Antibody Fv design review for RsfS

The target is the ribosomal silencing factor RsfS from Bacteroidota.

Target sequence: MNQRLDVIVDAMQDIKAKNIVKIDLRKLTDRPTDFFVVCEGESVTQVASIADNIQMRLKRELSEHPKSVNGGLVAKWVCLDYFDTIIHVFYPETRAFYELEDLWSDGEFTTYEDV

Starting Fv, with heavy (HC) and light (LC) chains each numbered sequentially: VH: EVQLVESGGGLVQPGGSLRLSCAASGFTFSSSWMNWVRQAPGKGLEWVGEILNYSHGYTTHYAESVKGRFTISRDDSKNSLYLQMNSLKTEDTAVYYCARLNVGFYYYDDEDYLTSPWGQGTTVTVSS VL: DIVMTQTPLSLSVTPGQPASISCKSSQSLEFSDDKAYLNWVLQKPGQSPQRLIYEASTRDSGVPDRFSGSGSGTDFTLKISRVEAEDVGVYYCMQTDLGVTFGQGTKLEIK

Folding the sequences together gives this model.
Amino acid sequence: MNQRLDVIVDAMQDIKAKNIVKIDLRKLTDRPTDFFVVCEGESVTQVASIADNIQMRLKRELSEHPKSVNGGLVAKWVCLDYFDTIIHVFYPETRAFYELEDLWSDGEFTTYEDV
Amino acid sequence: EVQLVESGGGLVQPGGSLRLSCAASGFTFSSSWMNWVRQAPGKGLEWVGEILNYSHGYTTHYAESVKGRFTISRDDSKNSLYLQMNSLKTEDTAVYYCARLNVGFYYYDDEDYLTSPWGQGTTVTVSS
Amino acid sequence: DIVMTQTPLSLSVTPGQPASISCKSSQSLEFSDDKAYLNWVLQKPGQSPQRLIYEASTRDSGVPDRFSGSGSGTDFTLKISRVEAEDVGVYYCMQTDLGVTFGQGTKLEIK
């Protein structure tokens, strides 16, 4: 049971994140973490809002704080490291350019509906 | 002292292979996005490619001119960056630099992030 | 790929006089009102490149205040208010939005 993953996806949907994907990496021997959760916002402002909402929800509901935050409030790719889960919030052009999912395509993918 | 030191350059025939290394010190290598940049004799700077950090899934991206022939890798336990060059061509002749280039991306209170070090370069010559 | 176009490609300046270098990108590099993924790099003769300016206008530590960067969107300028002998070398603009792309370089010489 991973209550954290449910809160993350719901927090993404709150701010209307698009193309939400979870990648389960637990069966991969060279994995960087257990899970990636990936989404996109349609503006740099929305990327920041999604990342903020995830952090606020995890803090308030589960008392969880990130190990690190990369990309900050003005980046086109924000990365939230919650130890066994790394959350990626992209601007769409940046997501297409780096192809994170292709690199980790051997993981187990779950897609979520846009709200 | 922040330092990047490249090695492994040399003379190689067209079609051959060569592996470059870059040793990093004085900054947090494991959190850094790392780059290879080359400069052909008498020419300008040309980006070769990048490898992102652990949190960004170690994603890589390459310039079109080297895609499929060059592979960037890193070993965070050794603070080392690598460039594997295969199917070398005469136009790959250049000085190769390792560098940290992505300054505006990082917002932590981390003074290492504010620096943009370049190595001294290592020379690769591809000729018959 | 984002294309970076520098002008001029060569510049010969009398010491003490100003210099100006232009850089244009094929798409906007702006990520906030006054910040962009645009950098200026100097390669002095016989040396490795070194960054001078990041985020379009922010000077690196140790860079003299006679260097200033400006611009937004797709148009950027590096200015040197009073050129000195140690300023000789090749100046590159560099985008860091999607991968990395350099301009062609501007060679600065002293008359």

Every structure and binding outcome described here is computed rather than measured.

Round 1 combines HC F105D and Y108D, and predicted binding is improved over the starting design. The rings lie against target W77 and V69, respectively, whereas neither aspartate holds a steady contact. The hydrogen bond from HC E50 to target Y98 also goes, so the contacts do not explain the gain. This variant becomes the reference, the design on which further mutations are made.

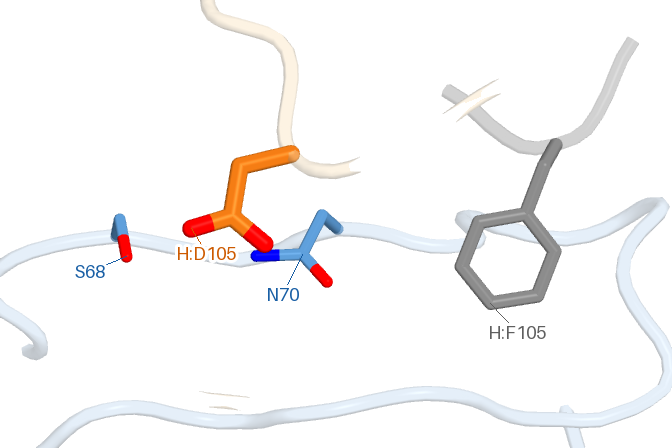
HC F105D near target S68 and N70, with the old binder laid onto the new pose, the old side chain gray, the new one orange and target residues blue. Dashes in these pictures mark polar contacts in a single prediction; only those that persist from model to model count as bonds in the text.

In round 2, HC G57Y is predicted to be severely damaging. The glycine makes a backbone hydrogen bond to target W104, and the tyrosine variant cannot be placed reliably. A large ring may not fit the loop shape that this bond requires. The reference stands.

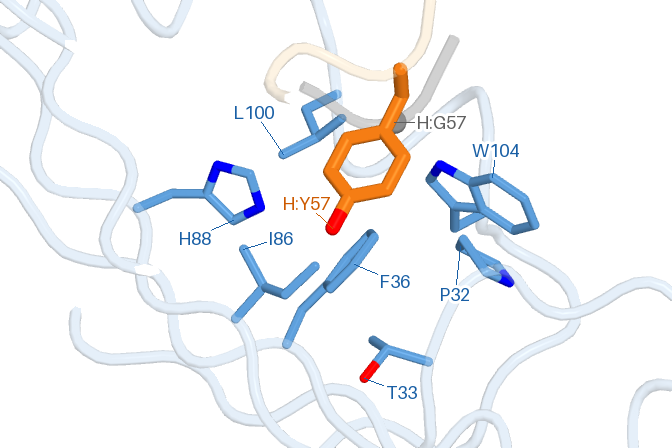
HC G57Y among target P32, F36, H88 and W104.

Round 3 tests HC S55T, which is predicted to be advantageous. Serine only grazes the target, while threonine hydrogen bonds to target N70 and rests against D81. Its extra methyl group may help orient the hydroxyl toward these strands. HC D105 also gains a backbone hydrogen bond with target G71, and the mutation is carried forward.

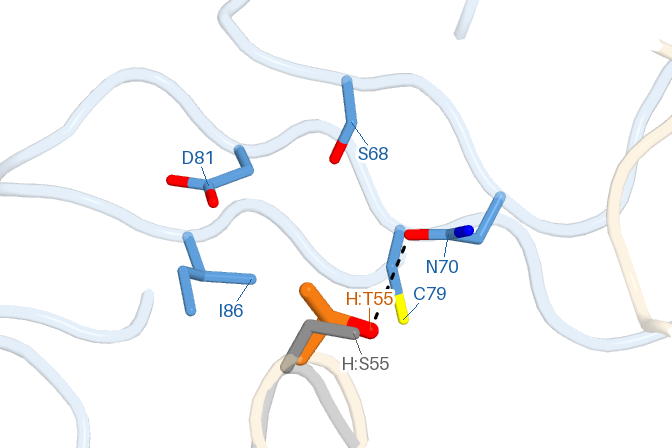
HC S55T beside target N70, C79 and D81.

With HC W33L and LC L98V in round 4, predicted binding is sharply reduced. In the reference, HC W33 brushes target Y98 and LC L98 lies against the helix residues E93 and F97. The variant has no dependable pose. Smaller side chains may leave this surface poorly covered, but their effects cannot be separated, and neither is kept.

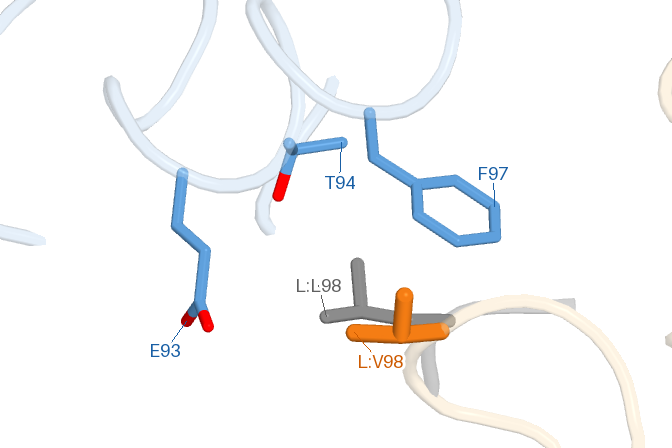
LC L98V, overlaid on the earlier pose, with target E93, T94 and F97.

Round 5 pairs HC Y54K with T59W, and predicted binding is greatly reduced. Lysine gives up the tyrosine's hydrogen bond to target D81 and most of its packing with P32 and I86. Tryptophan keeps the threonine's contacts with target L100 and L103 and adds W77, F90, Y98 and W104. However, the hydrogen bonds from HC T55, G57 and D105 disappear, suggesting that the broader hydrophobic contact does not make up for them. The reference is retained.

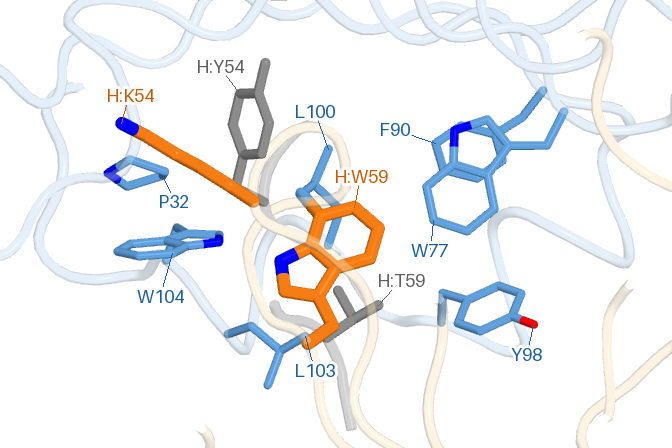
HC T59W and Y54K with target P32, W77, L100, L103 and W104.

Round 6 brings HC Y54G, G57N and Y107V together with LC F31Y, a set predicted to be strongly damaging. HC position 54 loses its hold on target P32, I86 and D81. HC N57 meets target F36 and hydrogen bonds to H88, but lacks the backbone bond to W104. HC V107 only skims the target, and LC Y31 preserves the contact with target V74. The CDR-H2 losses are the likeliest cause, though none is isolated. The set is dropped.

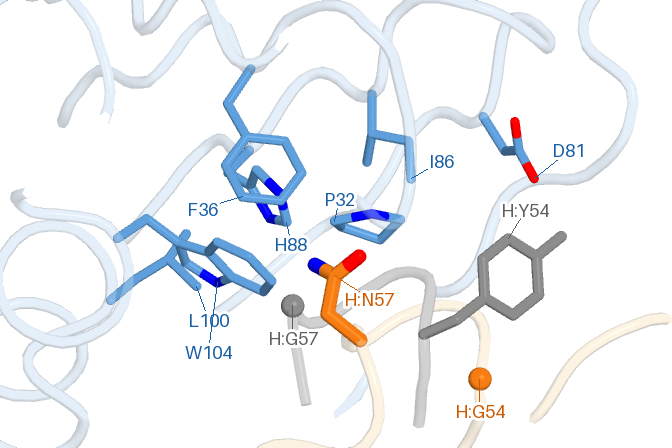
HC G57N and Y54G near target P32, F36, D81, H88 and W104.

Predicted binding is reduced in round 7 by HC G57L, Y106R and Y107N. Leucine finds plausible partners in target P32, F36 and H88, yet the backbone bond to W104 is again missing, as is that between HC D105 and target G71. HC positions 106 and 107 make little or no contact before or after. The reference keeps its glycine, which may suit the loop better than added packing does.

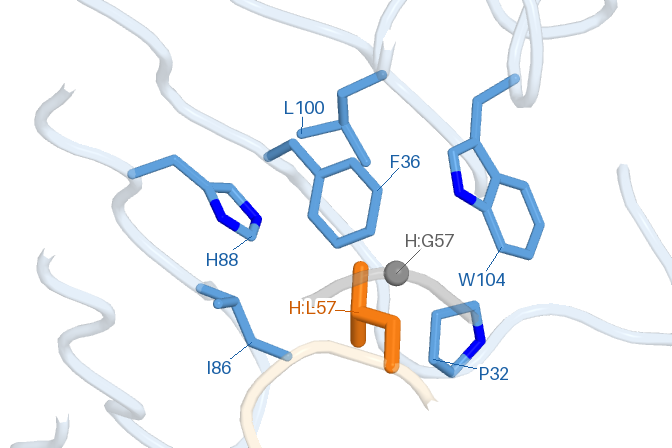
HC G57L with target P32, F36, H88 and W104.

Round 8 introduces HC H56I and LC D97M, which together are predicted to be damaging. Isoleucine stays on target W77, exchanges C79 for H88 and L100, and takes over the W104 backbone bond from HC G57. Uncharged methionine replaces the salt bridge to target K76 with a backbone hydrogen bond. The pose shifts and hydrogen bonds to target N70 and E93 are lost, so weaker polar anchoring is a plausible cause. Both mutations are set aside.

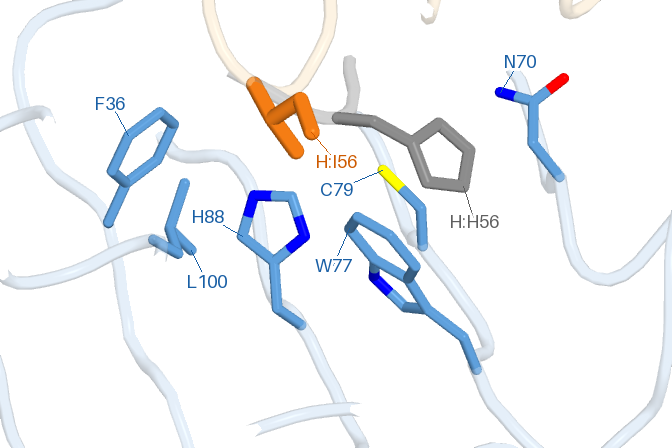
HC H56I among target W77, C79, H88 and L100.

In round 9, LC F31M and D97Q leave predicted binding much reduced. The original residues supply a ring against target V74 and the salt bridge to K76, and no reliable pose emerges for the variant. Glutamine, like methionine, lacks the charge, which fits a role for the salt bridge, although the lost ring could also matter. The reference remains.

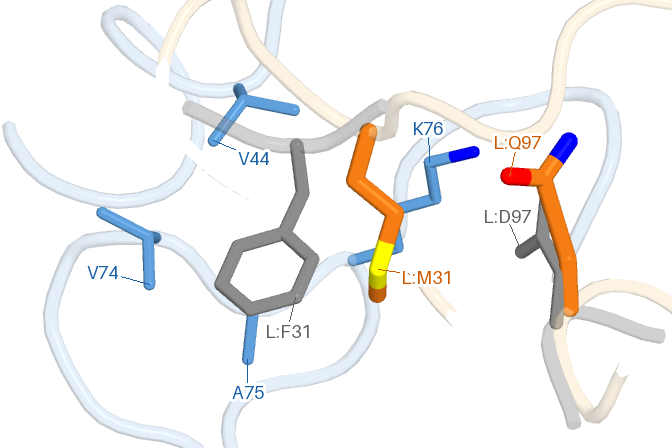
LC D97Q and F31M, overlaid on the earlier pose, with target V44, V74, A75 and K76.

Round 10 combines HC H56F, L101K and S116D with LC D33N, and predicted binding is improved. Phenylalanine keeps the histidine's contacts with target W77 and C79 and adds N70, while the other mutated positions have no steady contact before or after. HC Y106 now packs and pairs backbones with target V69, and HC T55 rests on target C79, though the hydrogen bonds from HC T55 and D105 go. A less polar ring plausibly suits this strand surface, but the credit belongs to the group. All four mutations enter the reference.

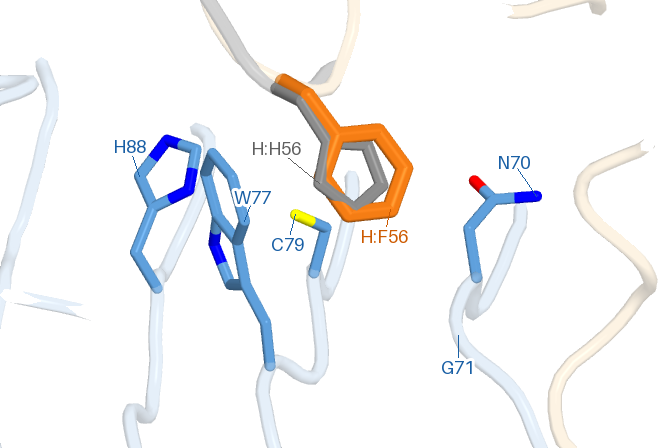
HC H56F beside target N70, W77 and C79.

The round 11 mutations, HC F56M and D105S with LC L98R and G99L, are predicted to be highly damaging. Methionine holds target W77 and C79 but loses N70, and HC position 105 stays marginal. Both new LC residues touch target F97, but LC position 98 no longer reaches target E93. Hydrogen bonds from HC Y54 to target K67 and from HC G57 to target W104 vanish, suggesting a less well seated CDR-H2. None of the mutations is retained.

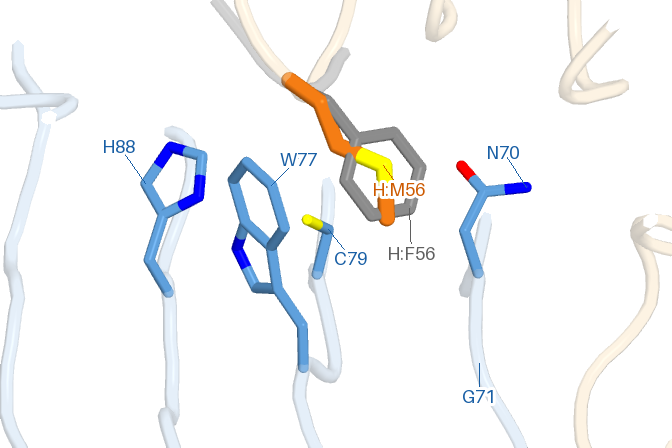
HC F56M near target N70, W77 and C79.

Round 12 makes the reversions HC T55S and D116S and adds LC T96H, a combination predicted to be advantageous. HC position 55 trades packing on target C79 for a backbone hydrogen bond to H88. LC H96 comes just within reach of target L73, and HC position 116 still has no steady contact. HC W33 settles against target G72 and W77, and HC F56 also reaches G72. Given round 3, the preference at HC position 55 may depend on its neighbors, or the other mutations may supply the gain. This becomes the reference.

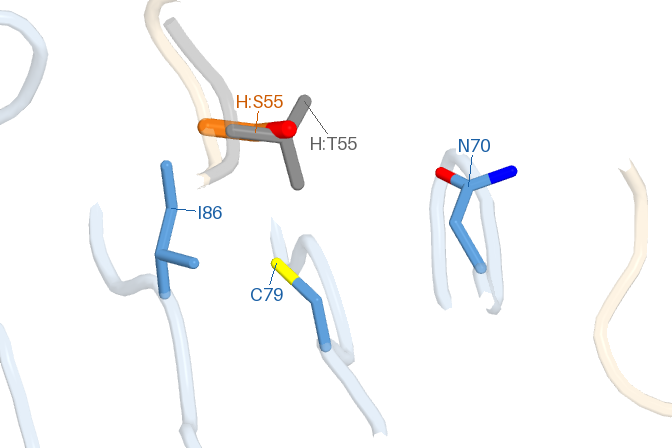
HC T55S with target N70, C79 and I86.

With HC F56H and T59L in round 13, predicted binding is greatly reduced. In the reference, the phenylalanine spans target N70, G72, W77 and C79, and the threonine meets L100 and L103. The variant's placement is too uncertain to compare. Histidine is compatible with earlier poses, so suspicion falls partly on a larger residue at HC position 59, as in round 5. The pair is discarded.

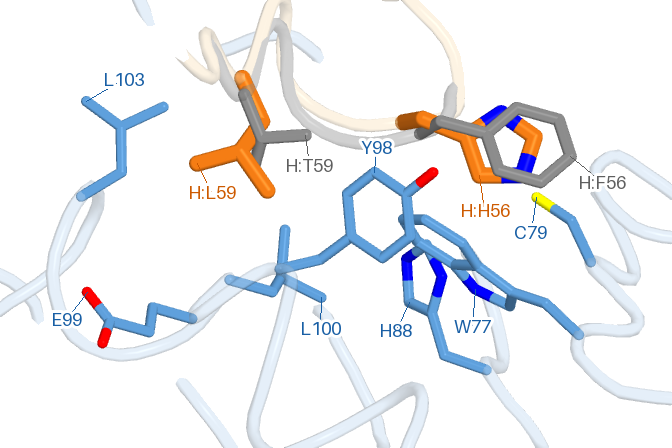
HC F56H and T59L, overlaid on the earlier pose, with target W77, C79, L100 and L103.

Round 14 tests LC Y37N alone, and it is predicted to be severely damaging. Tyrosine lies against target L73 and K76, whereas asparagine hydrogen bonds to the V74 backbone. HC W33 and F56 also leave target G72, and HC S55 loses its bond to target H88. A small amide apparently cannot replace the ring's packing, so tyrosine stays.

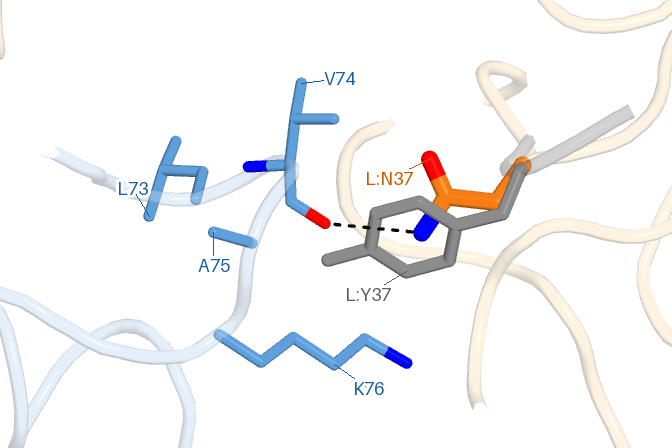
LC Y37N beside target L73, V74, A75 and K76.

In round 15, HC K101E leaves predicted binding sharply reduced. The lysine, without a steady contact when first introduced, by now rests on target G72 and hydrogen bonds to its backbone. Glutamate holds no steady contact, and contacts elsewhere with target N70, W77 and H88 are lost. It is shorter and cannot donate a hydrogen bond to a backbone carbonyl, which probably explains the result. Lysine is kept.

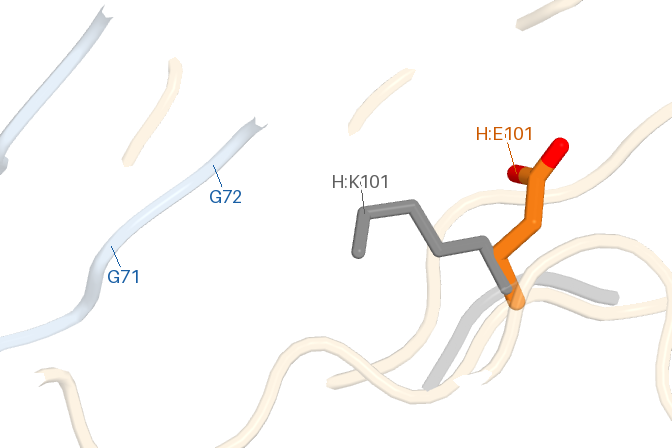
HC K101E near target G71 and G72.

Round 16 pairs HC F56Y with LC D97Y and is predicted to be strongly damaging. The Fv adopts a different pose. HC Y56 leaves the patch around target W77 for A48 and V78, while LC Y97 gives up the target K76 salt bridge for S43, T45 and Q46. The added hydroxyl at HC position 56, the lost charge or both may disfavor the original site. The reference holds.

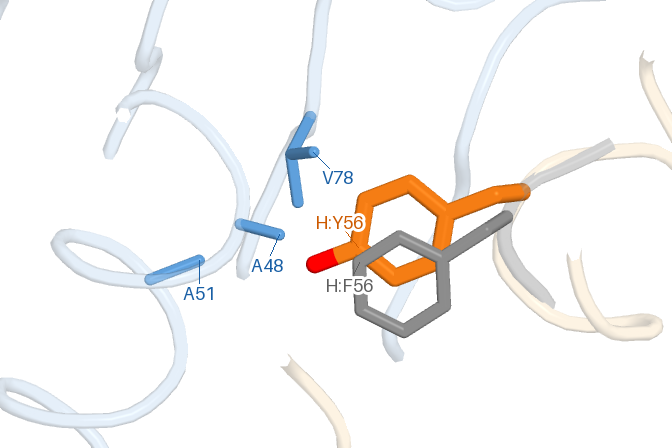
HC F56Y with target A48, A51 and V78, the old binder laid onto the new pose.

Round 17 introduces HC F56W, G104L and Y106W with LC D97W, and predicted binding is much reduced. In the reference, HC G104 and Y106 pair backbones with target G71 and V69, HC F56 covers target W77, and LC D97 bridges to target K76. The variant yields no trustworthy pose. Crowding is plausible because every replacement is larger, but no single mutation can be blamed, and none is adopted.

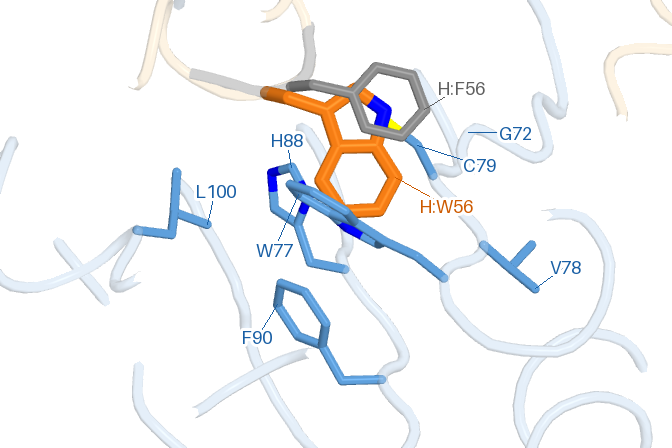
HC F56W, overlaid on the earlier pose, among target G72, W77, C79 and H88.

The best design is that of round 12, with a confidently modelled interface and predicted binding greatly improved over the start. It carries HC H56F, L101K, F105D and Y108D, and LC D33N and T96H.

Final sequence: VH: EVQLVESGGGLVQPGGSLRLSCAASGFTFSSSWMNWVRQAPGKGLEWVGEILNYSFGYTTHYAESVKGRFTISRDDSKNSLYLQMNSLKTEDTAVYYCARKNVGDYYDDDEDYLTSPWGQGTTVTVSS VL: DIVMTQTPLSLSVTPGQPASISCKSSQSLEFSNDKAYLNWVLQKPGQSPQRLIYEASTRDSGVPDRFSGSGSGTDFTLKISRVEAEDVGVYYCMQHDLGVTFGQGTKLEIK

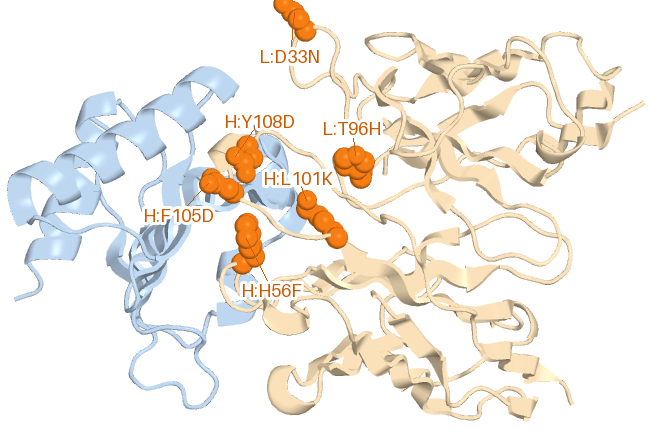
The whole final complex, with the target pale blue, the binder pale orange and side chains that differ from the start as orange spheres.

The predictions favor a binder that covers the strand surface around target W77 with hydrophobic side chains, here HC W33, L52 and F56. The rest of CDR-H2 does best with HC Y54 reaching target P32, I86 and D81, a small hydroxyl residue at 55, glycine at 57 for the backbone bond to target W104, and a compact threonine at 59 against target L100 and L103.

In CDR-H3, they favor backbone pairing with the target strand at V69 and G71 through HC Y106 and G104, and a long hydrogen bond donor, HC K101, at target G72. On the light chain, they favor the ring of LC Y37 against target L73 and K76, the negative charge of LC D97 beside that lysine, and LC L98 against target E93 and F97.

Single mutations argue most directly against tyrosine at HC 57, glutamate at HC 101 and asparagine at LC 37. Combined mutations also caution against replacing HC Y54, enlarging HC T59 or neutralizing LC D97. Extra packing gained at the expense of the backbone hydrogen bonds or the salt bridge is generally predicted to be a poor trade.